Scientist: The starting design is a nanobody against a bacterial nucleoside diphosphate kinase-like domain-containing protein.

Target: MYKERTDLTYSYIKAENGMENAEEILRRLQEAGFKIIGQKLFRYTETTAKDLYGEHEGKHFYERLMTFTCSADVIALVLQKDNAVEAWRDFIGDTKKPAEGTIRYLFQIPNDGEKNVVHGTDKPERVREEALTPFPELAYLWE

Nanobody: QVQLVESGGGLVQPGRSLRLSCAASGYTSSFNYRAWYRQAPGKQRELVASIYSGGLKFYADSVKGRFTISRDNGKNTVYLQMNSLKPEDTAVYYCNVRSGRYWGQGTQVTVSS

A model of the two together, with the target as the first chain:
């Protein structure tokens, strides 16, 4: 059984528009009070992308999502803040109508589907699983 | 239309140096991200180094301390200085902008005794 935490979330800065704007995204998230616990260049493979997105298998966008996820190196992040999963998802904004000032408002090309700049873990119970793929060395945070 | 042209590859002995250049055209001057990837036979293309317009740089662990990425915005060109070359650095080297979006044709680097 793993230690429950509410103060961590997993994210990665996606290829193309995400990585293009990584300097500004990293600056803004820290100004907003997120502490970077882990940061590394990472390459998703078909296997690790399936671990992340396999619940979407069979959906019409799945193949595009998998191809894009594996297309280039990304910056993987473990972030700390109170109520981190919700705080991060609020900070990055909605994919379809991101609120003004959010990461997606600033950098997303509208209607660009899976190319929505940044990932945020959607459920607190999935944070550990998602984070340990690029950060096996951070397992101690949930012990 | 974005075009990327790599140059500077070749055959060299271990321990020697090469400098790769990637000239970009087609309205790329505003792009913040420039990178070098490489692909050895039978392997996946891997990131070697990247550089942002504000100076942020990343290097693969296998090249840290030996390779240096730099850019000349006036010439719209990114460079890779490769020192202390090893046989395992043998690969086709590709220029990349917009992180995965635009690729050059590649330039071969072969390090052989």
């Amino acid at each position: 059984m793993y230690k429950e935490r509410t103060d961590l979330t997993y994210s990665y800065i996606k290829a193309e528009n995400g990585m293009e704007n990584a300097e500004e995204i990293l600056r803004r998230l820290q100004e907003a009070g997120f502490k970077i616990i882990g940061q590394k260049l990472f390459r998703y493979t078909e296997t690790t992308a399936k671990d992340l997105y396999g619940e979407h298998e069979g959906k019409h966008f799945y193949e595009r999502l998998m191809t894009f996820t594996c297309s280039a190196d990304v910056i993987a992040l473990v972030l700390q803040k109170d109520n981190a999963v919700e705080a991060w998802r609020d900070f990055i904004g909605d994919t379809k109508k991101p609120a003004e000032g959010t990461i997606r408002y600033l950098f997303q090309i509208p209607n660009d589907g899976e190319k929505n700049v940044v990932h945020g873990t959607d459920k607190p119970e999935r944070v550990r699983e998602e984070a340990l793929t690029p950060f096996p060395e951070l397992a101690y945070l949930w012990e | 239309q974005v075009q990327l042209v790599e140059s500077g590859g070749g055959l060299v002995q271990p321990g020697r140096s090469l400098r790769l250049s990637c000239a970009a055209s087609g309205y790329t001057s505003s792009f913040n991200y420039r990178a070098w990837y490489r692909q050895a036979p039978g392997k996946q293309r891997e990131l070697v180094a990247s550089i942002y317009s504000g100076g942020l740089k990343f290097y693969a662990d296998s090249v840290k301390g030996r390779f240096t990425i730099s850019r000349d915005n006036g010439k719209n060109t990114v460079y890779l200085q490769m020192n202390s070359l090893k046989p395992e650095d043998t690969a086709v080297y590709y220029c990349n902008v917009r992180s995965g979006r635009y690729w050059g044709q590649g330039t071969q680097v072969t390090v052989s005794s």

How does it sit?

Colleague: All structures and outcomes here are predictions, so real binding may differ. Numbering is sequential along each chain, with no antibody scheme. CDR1 and CDR2 meet a target helix around Met19, Glu20 and Glu23, while CDR3 reaches the target's Glu16 and Asn17. The framework touches target Leu41, Arg43 and Asp73.

Scientist: What does Ser30Gly/Arg98Thr/Arg101Tyr do?

Colleague: Predicted affinity falls sharply, and no reliable pose emerges. In CDR3, Arg98 hydrogen-bonds to target Asn17 and rests against Glu20, and Arg101 lies against target Glu16. Removing both positive charges beside these acidic residues may be costly. CDR1's Ser30 only grazes the target, but its share cannot be separated. The start remains the baseline.

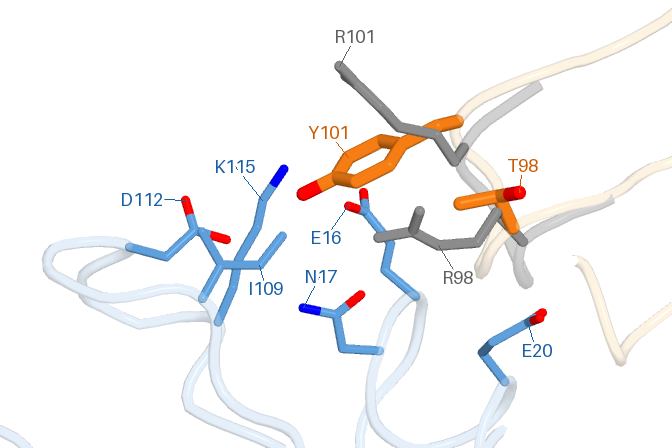
Arg98Thr and Arg101Tyr are overlaid on the starting pose near target Glu16, Asn17 and Glu20, with old side chains gray, new ones orange and target residues blue. The close-ups each come from a single predicted structure, whose polar contacts are dashed; only those that persist from model to model count as bonds in the text.

Scientist: And Phe58Leu/Ser99Ala?

Colleague: Computed binding goes up greatly, making this the baseline. In CDR2, Leu58 keeps phenylalanine's hydrophobic contacts with target Leu41 and Ile75. In CDR3, Ser99 touched target Ala15 and Met19 and made a backbone hydrogen bond with Glu16. Ala99 instead nestles against Glu16, Met19 and Glu20, with its backbone bonded to Glu20. Smaller side chains may allow closer seating, though either edit could be responsible.

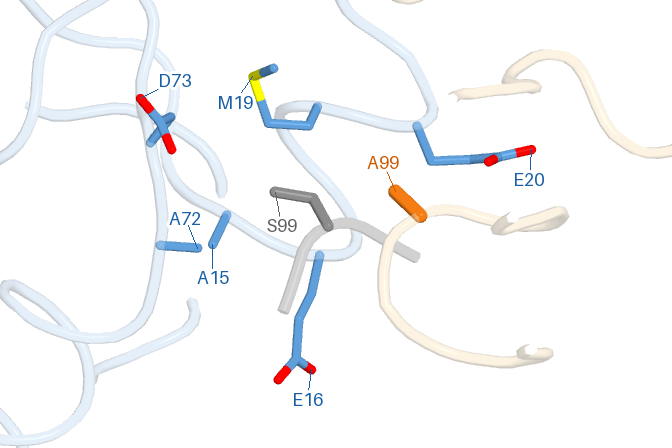
Ser99Ala is shown with target Glu16, Met19 and Glu20.

Scientist: How about Asn32Ser/Tyr52Glu?

Colleague: The variant is far less likely to bind, by the model, and has no dependable pose. In the baseline, CDR1's Asn32 hydrogen-bonds to target Glu20 and Asn21, while CDR2's Tyr52 covers target Met19, Ala22 and Glu23. Glutamate would replace that ring with a negative charge beside an acidic helix, a plausible mismatch.

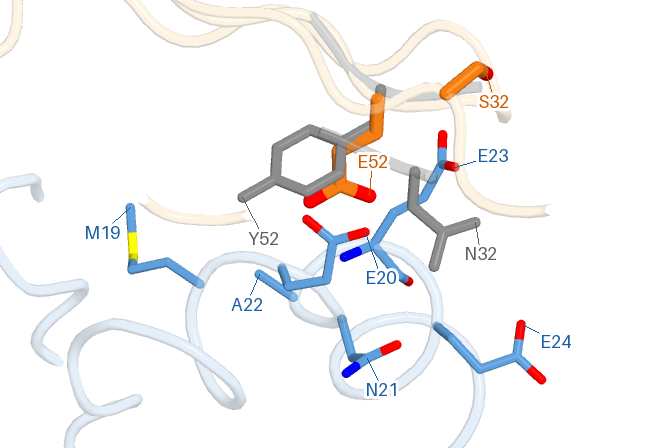
Asn32Ser/Tyr52Glu is overlaid on the baseline pose near target Met19, Glu20, Asn21 and Glu23.

Scientist: What if the pair is Tyr52Glu/Leu56Thr?

Colleague: That is expected to hurt badly, again leaving the placement uncertain. Threonine shortens CDR2's Leu56, which leans on target Glu23. The shared glutamate is the natural suspect, although it never appears alone.

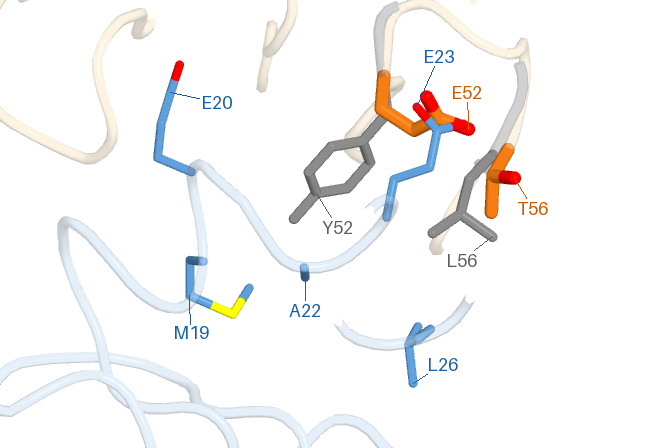
Tyr52Glu/Leu56Thr is overlaid on the baseline pose near target Met19, Glu23 and Leu26.

Scientist: What happens with Gly54Arg/Leu56Met?

Colleague: The modelled interaction gets stronger, and both edits join the baseline. These CDR2 positions keep their backbone hydrogen bonds to target Glu23. Arg54 adds side-chain contact with that glutamate, despite sitting near the target's positive Arg27. Where leucine touched only Glu23, the longer, flexible Met56 also reaches target Ala22 and Leu26. Broader coverage of the helix probably explains the gain.

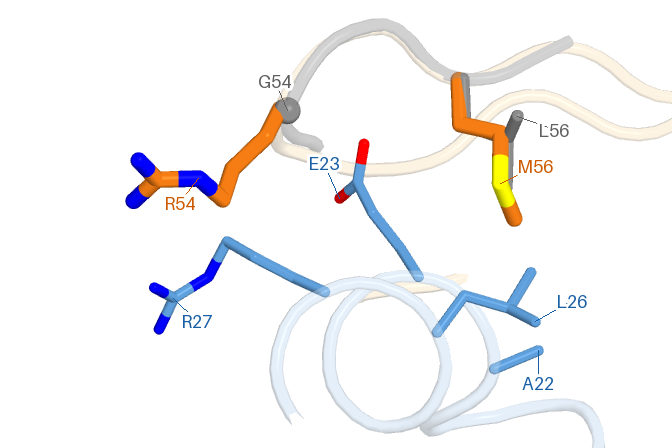
Gly54Arg/Leu56Met is shown with target Ala22, Glu23, Leu26 and Arg27.

Scientist: And Tyr33Phe/Arg34Leu, in CDR1?

Colleague: Predicted affinity is essentially unchanged, so the baseline stays. Phe33 lies against target Met19 and Glu20 just as tyrosine did, suggesting the hydroxyl is dispensable. Neither residue at binder position 34 makes a lasting contact.

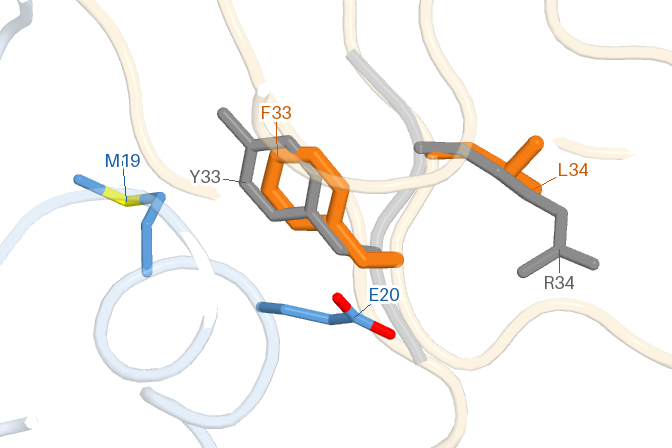
Tyr33Phe/Arg34Leu is shown with target Met19 and Glu20.

Scientist: What about Tyr52Asp/Arg54Ile?

Colleague: Computed binding drops steeply, and the model cannot settle on a pose. Aspartate removes the ring over target Met19, while isoleucine removes a positive charge beside target Glu23. Together they make CDR2 more negative, which probably suits this helix poorly.

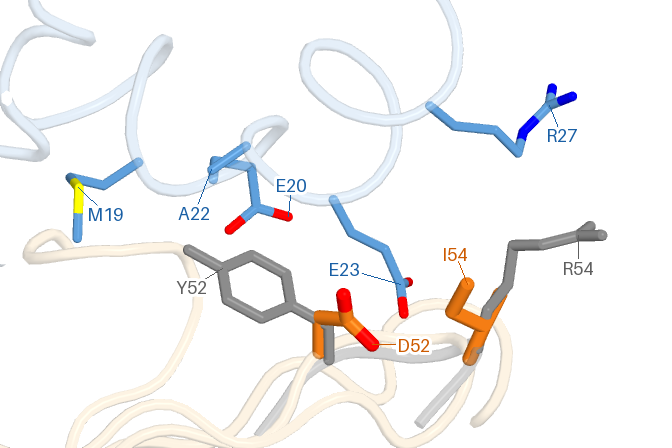
Tyr52Asp/Arg54Ile is overlaid on the baseline pose near target Met19, Glu23 and Arg27.

Scientist: And Tyr52Asp/Ala99Val?

Colleague: This is also much less likely to bind, by the model, with no trustworthy placement. Besides the acid at binder position 52, branched valine may crowd alanine's space among target Glu16, Met19 and Glu20. The aspartate could account for the loss by itself, though.

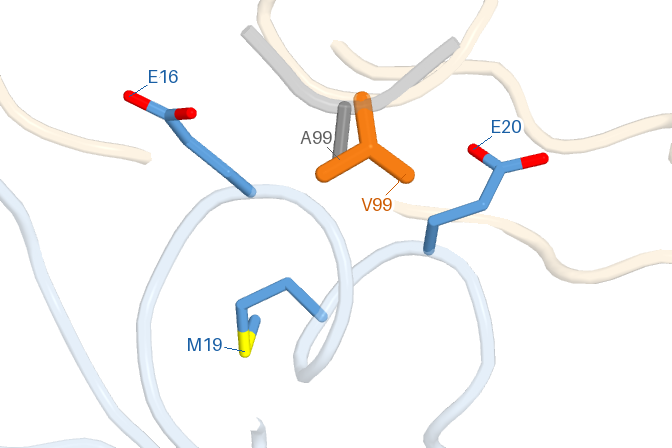
Ala99Val is overlaid on the baseline pose near target Glu16, Met19 and Glu20.

Scientist: How does Asn32Asp/Gly55Ala fare?

Colleague: The modelled interaction gets much weaker, and the nanobody sits differently. Asn32 engaged target Glu20 and Asn21, and the backbone of CDR2's Gly55 bonded to target Glu23. Neither replacement keeps a stable contact. Aspartate may be repelled by Glu20, and alanine may resist a loop shape that glycine allows.

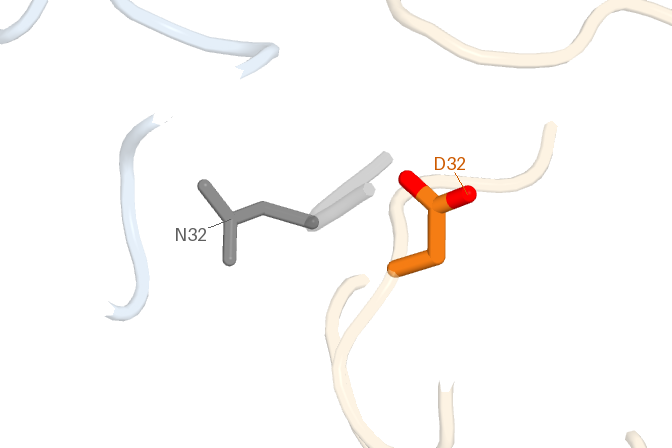
Asn32Asp is shown with the old binder laid onto the new pose and no target residue near enough to draw.

Scientist: What does Asn32Ser/Tyr52Asn give?

Colleague: Predicted affinity falls a long way, without a convincing pose. Both replacements are neutral, so added negative charge cannot explain this loss. The shorter serine may miss target Asn21, and asparagine offers little of the ring's surface against target Met19 and Ala22.

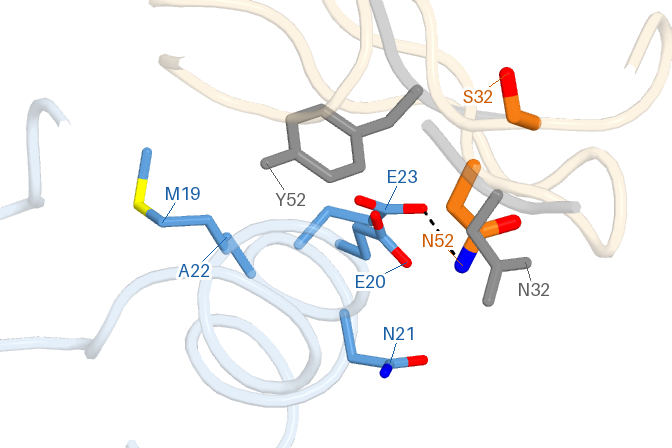
Asn32Ser/Tyr52Asn is shown with target Met19, Glu20, Asn21 and Ala22.

Scientist: And Tyr33Phe/Tyr52Phe/Lys57Ile?

Colleague: The combination is expected to help, and all three edits enter the baseline. Phe52 gives up tyrosine's hydrogen bond to the backbone of target Met19 but still covers Met19, Ala22 and Glu23, suggesting the ring is what counts. Phe33 keeps its packing and adds a backbone bond to target Glu20. CDR2 position 57 has no persistent contact before or after. Tyr33Phe made no evident difference alongside Arg34Leu, and the contacts do not reveal which edit brings this gain.

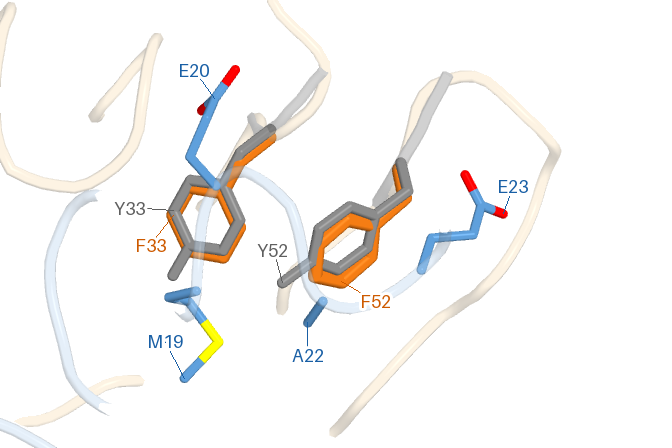
Tyr33Phe and Tyr52Phe are shown with target Met19, Glu20, Ala22 and Glu23.

Scientist: What about Phe31His/Phe33Lys/Ala99Leu?

Colleague: Computed binding goes down heavily. Lys33 forms a salt bridge with target Glu20 but loses the ring's contact with Met19. Leu99 loses alanine's contacts, perhaps through bulk, and CDR1's His31 lacks even phenylalanine's faint touch on Glu20. Binder Phe52 also leaves Met19. The salt bridge apparently cannot repay so much lost packing.

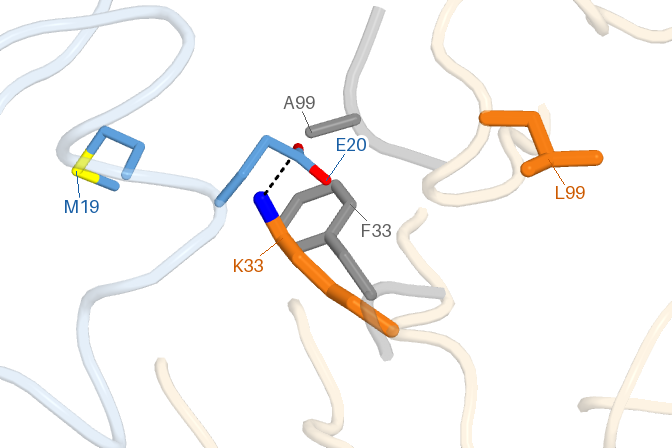
Phe33Lys and Ala99Leu are shown near target Met19 and Glu20, with the old binder laid onto the new pose.

Scientist: And Arg54Glu/Arg98Phe?

Colleague: The modelled interaction gets weaker. Glu54 gains a salt bridge with target Arg27, but puts its charge beside the like-charged Glu23. Phe98 rests against target Glu16, Asn17 and Glu20, without arginine's hydrogen bond to Asn17. This acidic surface may prefer the arginines, though the two effects are entangled.

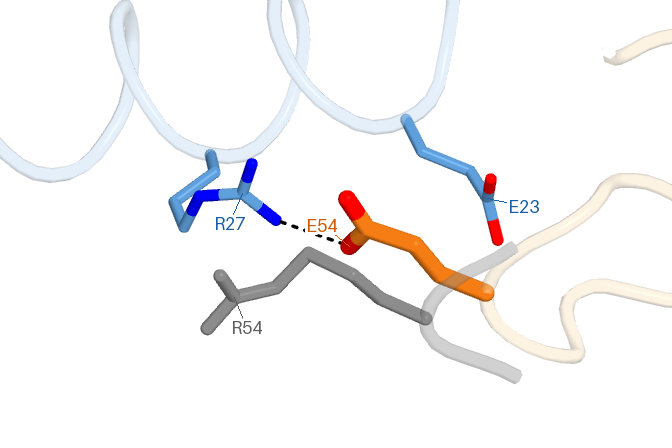
Arg54Glu is shown with target Glu23 and Arg27.

Scientist: How about Met56Leu/Ala99Asn?

Colleague: That is expected to hurt considerably. Returning to Leu56 gives up contact with target Ala22 and Leu26. Asn99 hydrogen-bonds to the backbone of target Glu16 but loses alanine's hold on Glu20, and binder Phe33 loses its bond to Glu20 too. Both ends of the helix seem less well held.

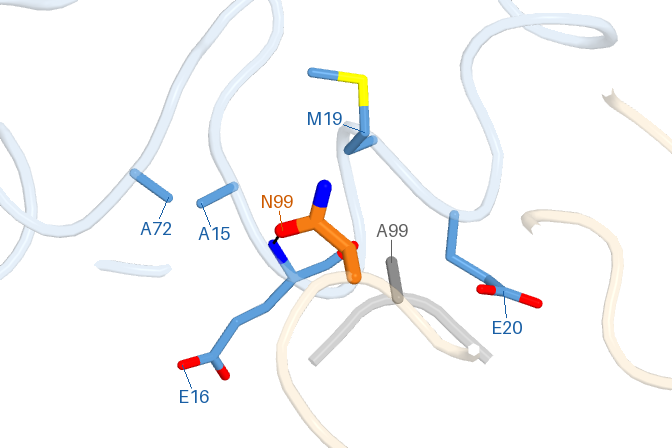
Ala99Asn is shown with target Glu16, Met19 and Glu20.

Scientist: What happens with Arg54Asn/Met56Pro?

Colleague: Predicted affinity falls drastically, and no clear pose remains. Proline lacks the backbone NH that could bond to target Glu23, and it may distort CDR2. Asparagine also gives up arginine's length and charge beside that glutamate.

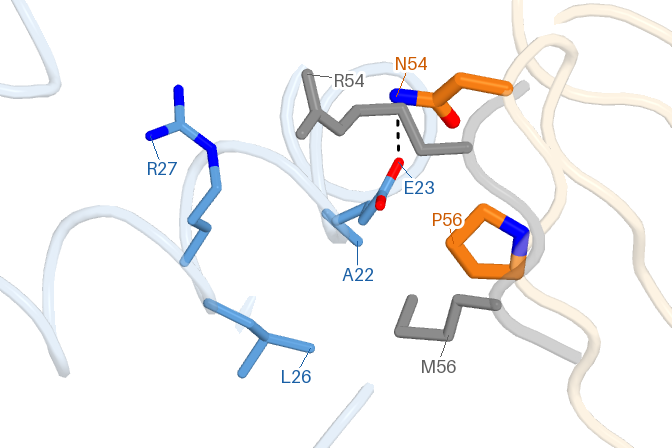
Arg54Asn/Met56Pro is overlaid on the baseline pose near target Ala22, Glu23 and Leu26.

Scientist: And Phe33Met/Ser53Thr?

Colleague: Computed binding stays about level, so neither edit is kept. Met33 preserves the ring's contacts with target Met19 and Glu20. In CDR2, Thr53 makes a backbone hydrogen bond to target Glu23, which serine only brushed, but binder Phe52 loses contact with Met19. These changes may offset each other.

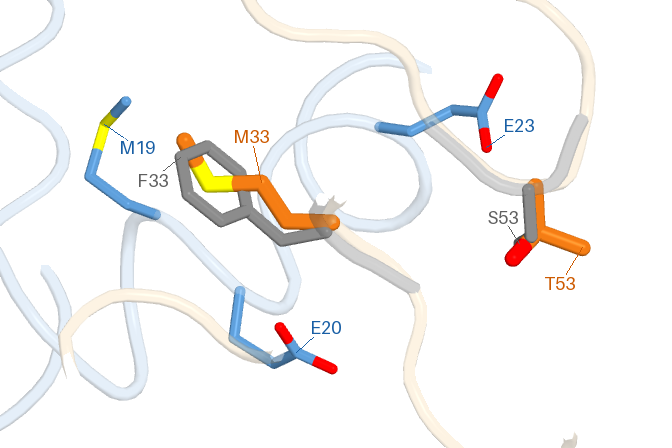
Phe33Met/Ser53Thr is shown with target Met19, Glu20 and Glu23.

Scientist: Which design comes out best overall?

Colleague: The one carrying Tyr33Phe/Tyr52Phe/Gly54Arg/Leu56Met/Lys57Ile/Phe58Leu/Ser99Ala. It is far more likely to bind than the start, by the model, and its interface is predicted with confidence.

Its sequence is: QVQLVESGGGLVQPGRSLRLSCAASGYTSSFNFRAWYRQAPGKQRELVASIFSRGMILYADSVKGRFTISRDNGKNTVYLQMNSLKPEDTAVYYCNVRAGRYWGQGTQVTVSS

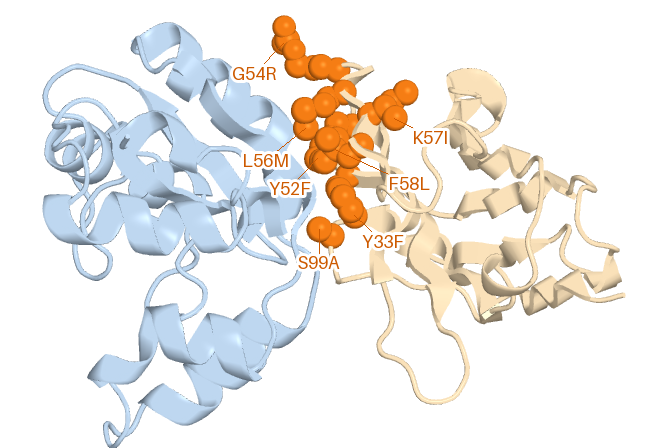
The final complex shows the target in pale blue, the binder in pale orange and side chains that differ from the start as orange spheres.

Scientist: So what does this target want from a binder?

Colleague: The predictions favor hydrophobic cover around its Met19, Ala22 and Leu26, with hydrogen bonds to its Glu20 and Glu23. On the binder, that means an aromatic ring at 52, a ring or methionine at 33, methionine at 56 and a small alanine at 99. Leu58 suits the target's Leu41 and Ile75, while framework Gln44, Arg45 and Leu47 hold its Arg43 and Asp73. The predictions also favor keeping binder Asn32, Gly55 and the arginines at 54 and 98.

They disfavor acidic residues facing the helix, small polar residues at 52, larger side chains at 99, proline at 56 and trading packing for a salt bridge. Since the edits all came in combinations, each single-position preference remains an inference.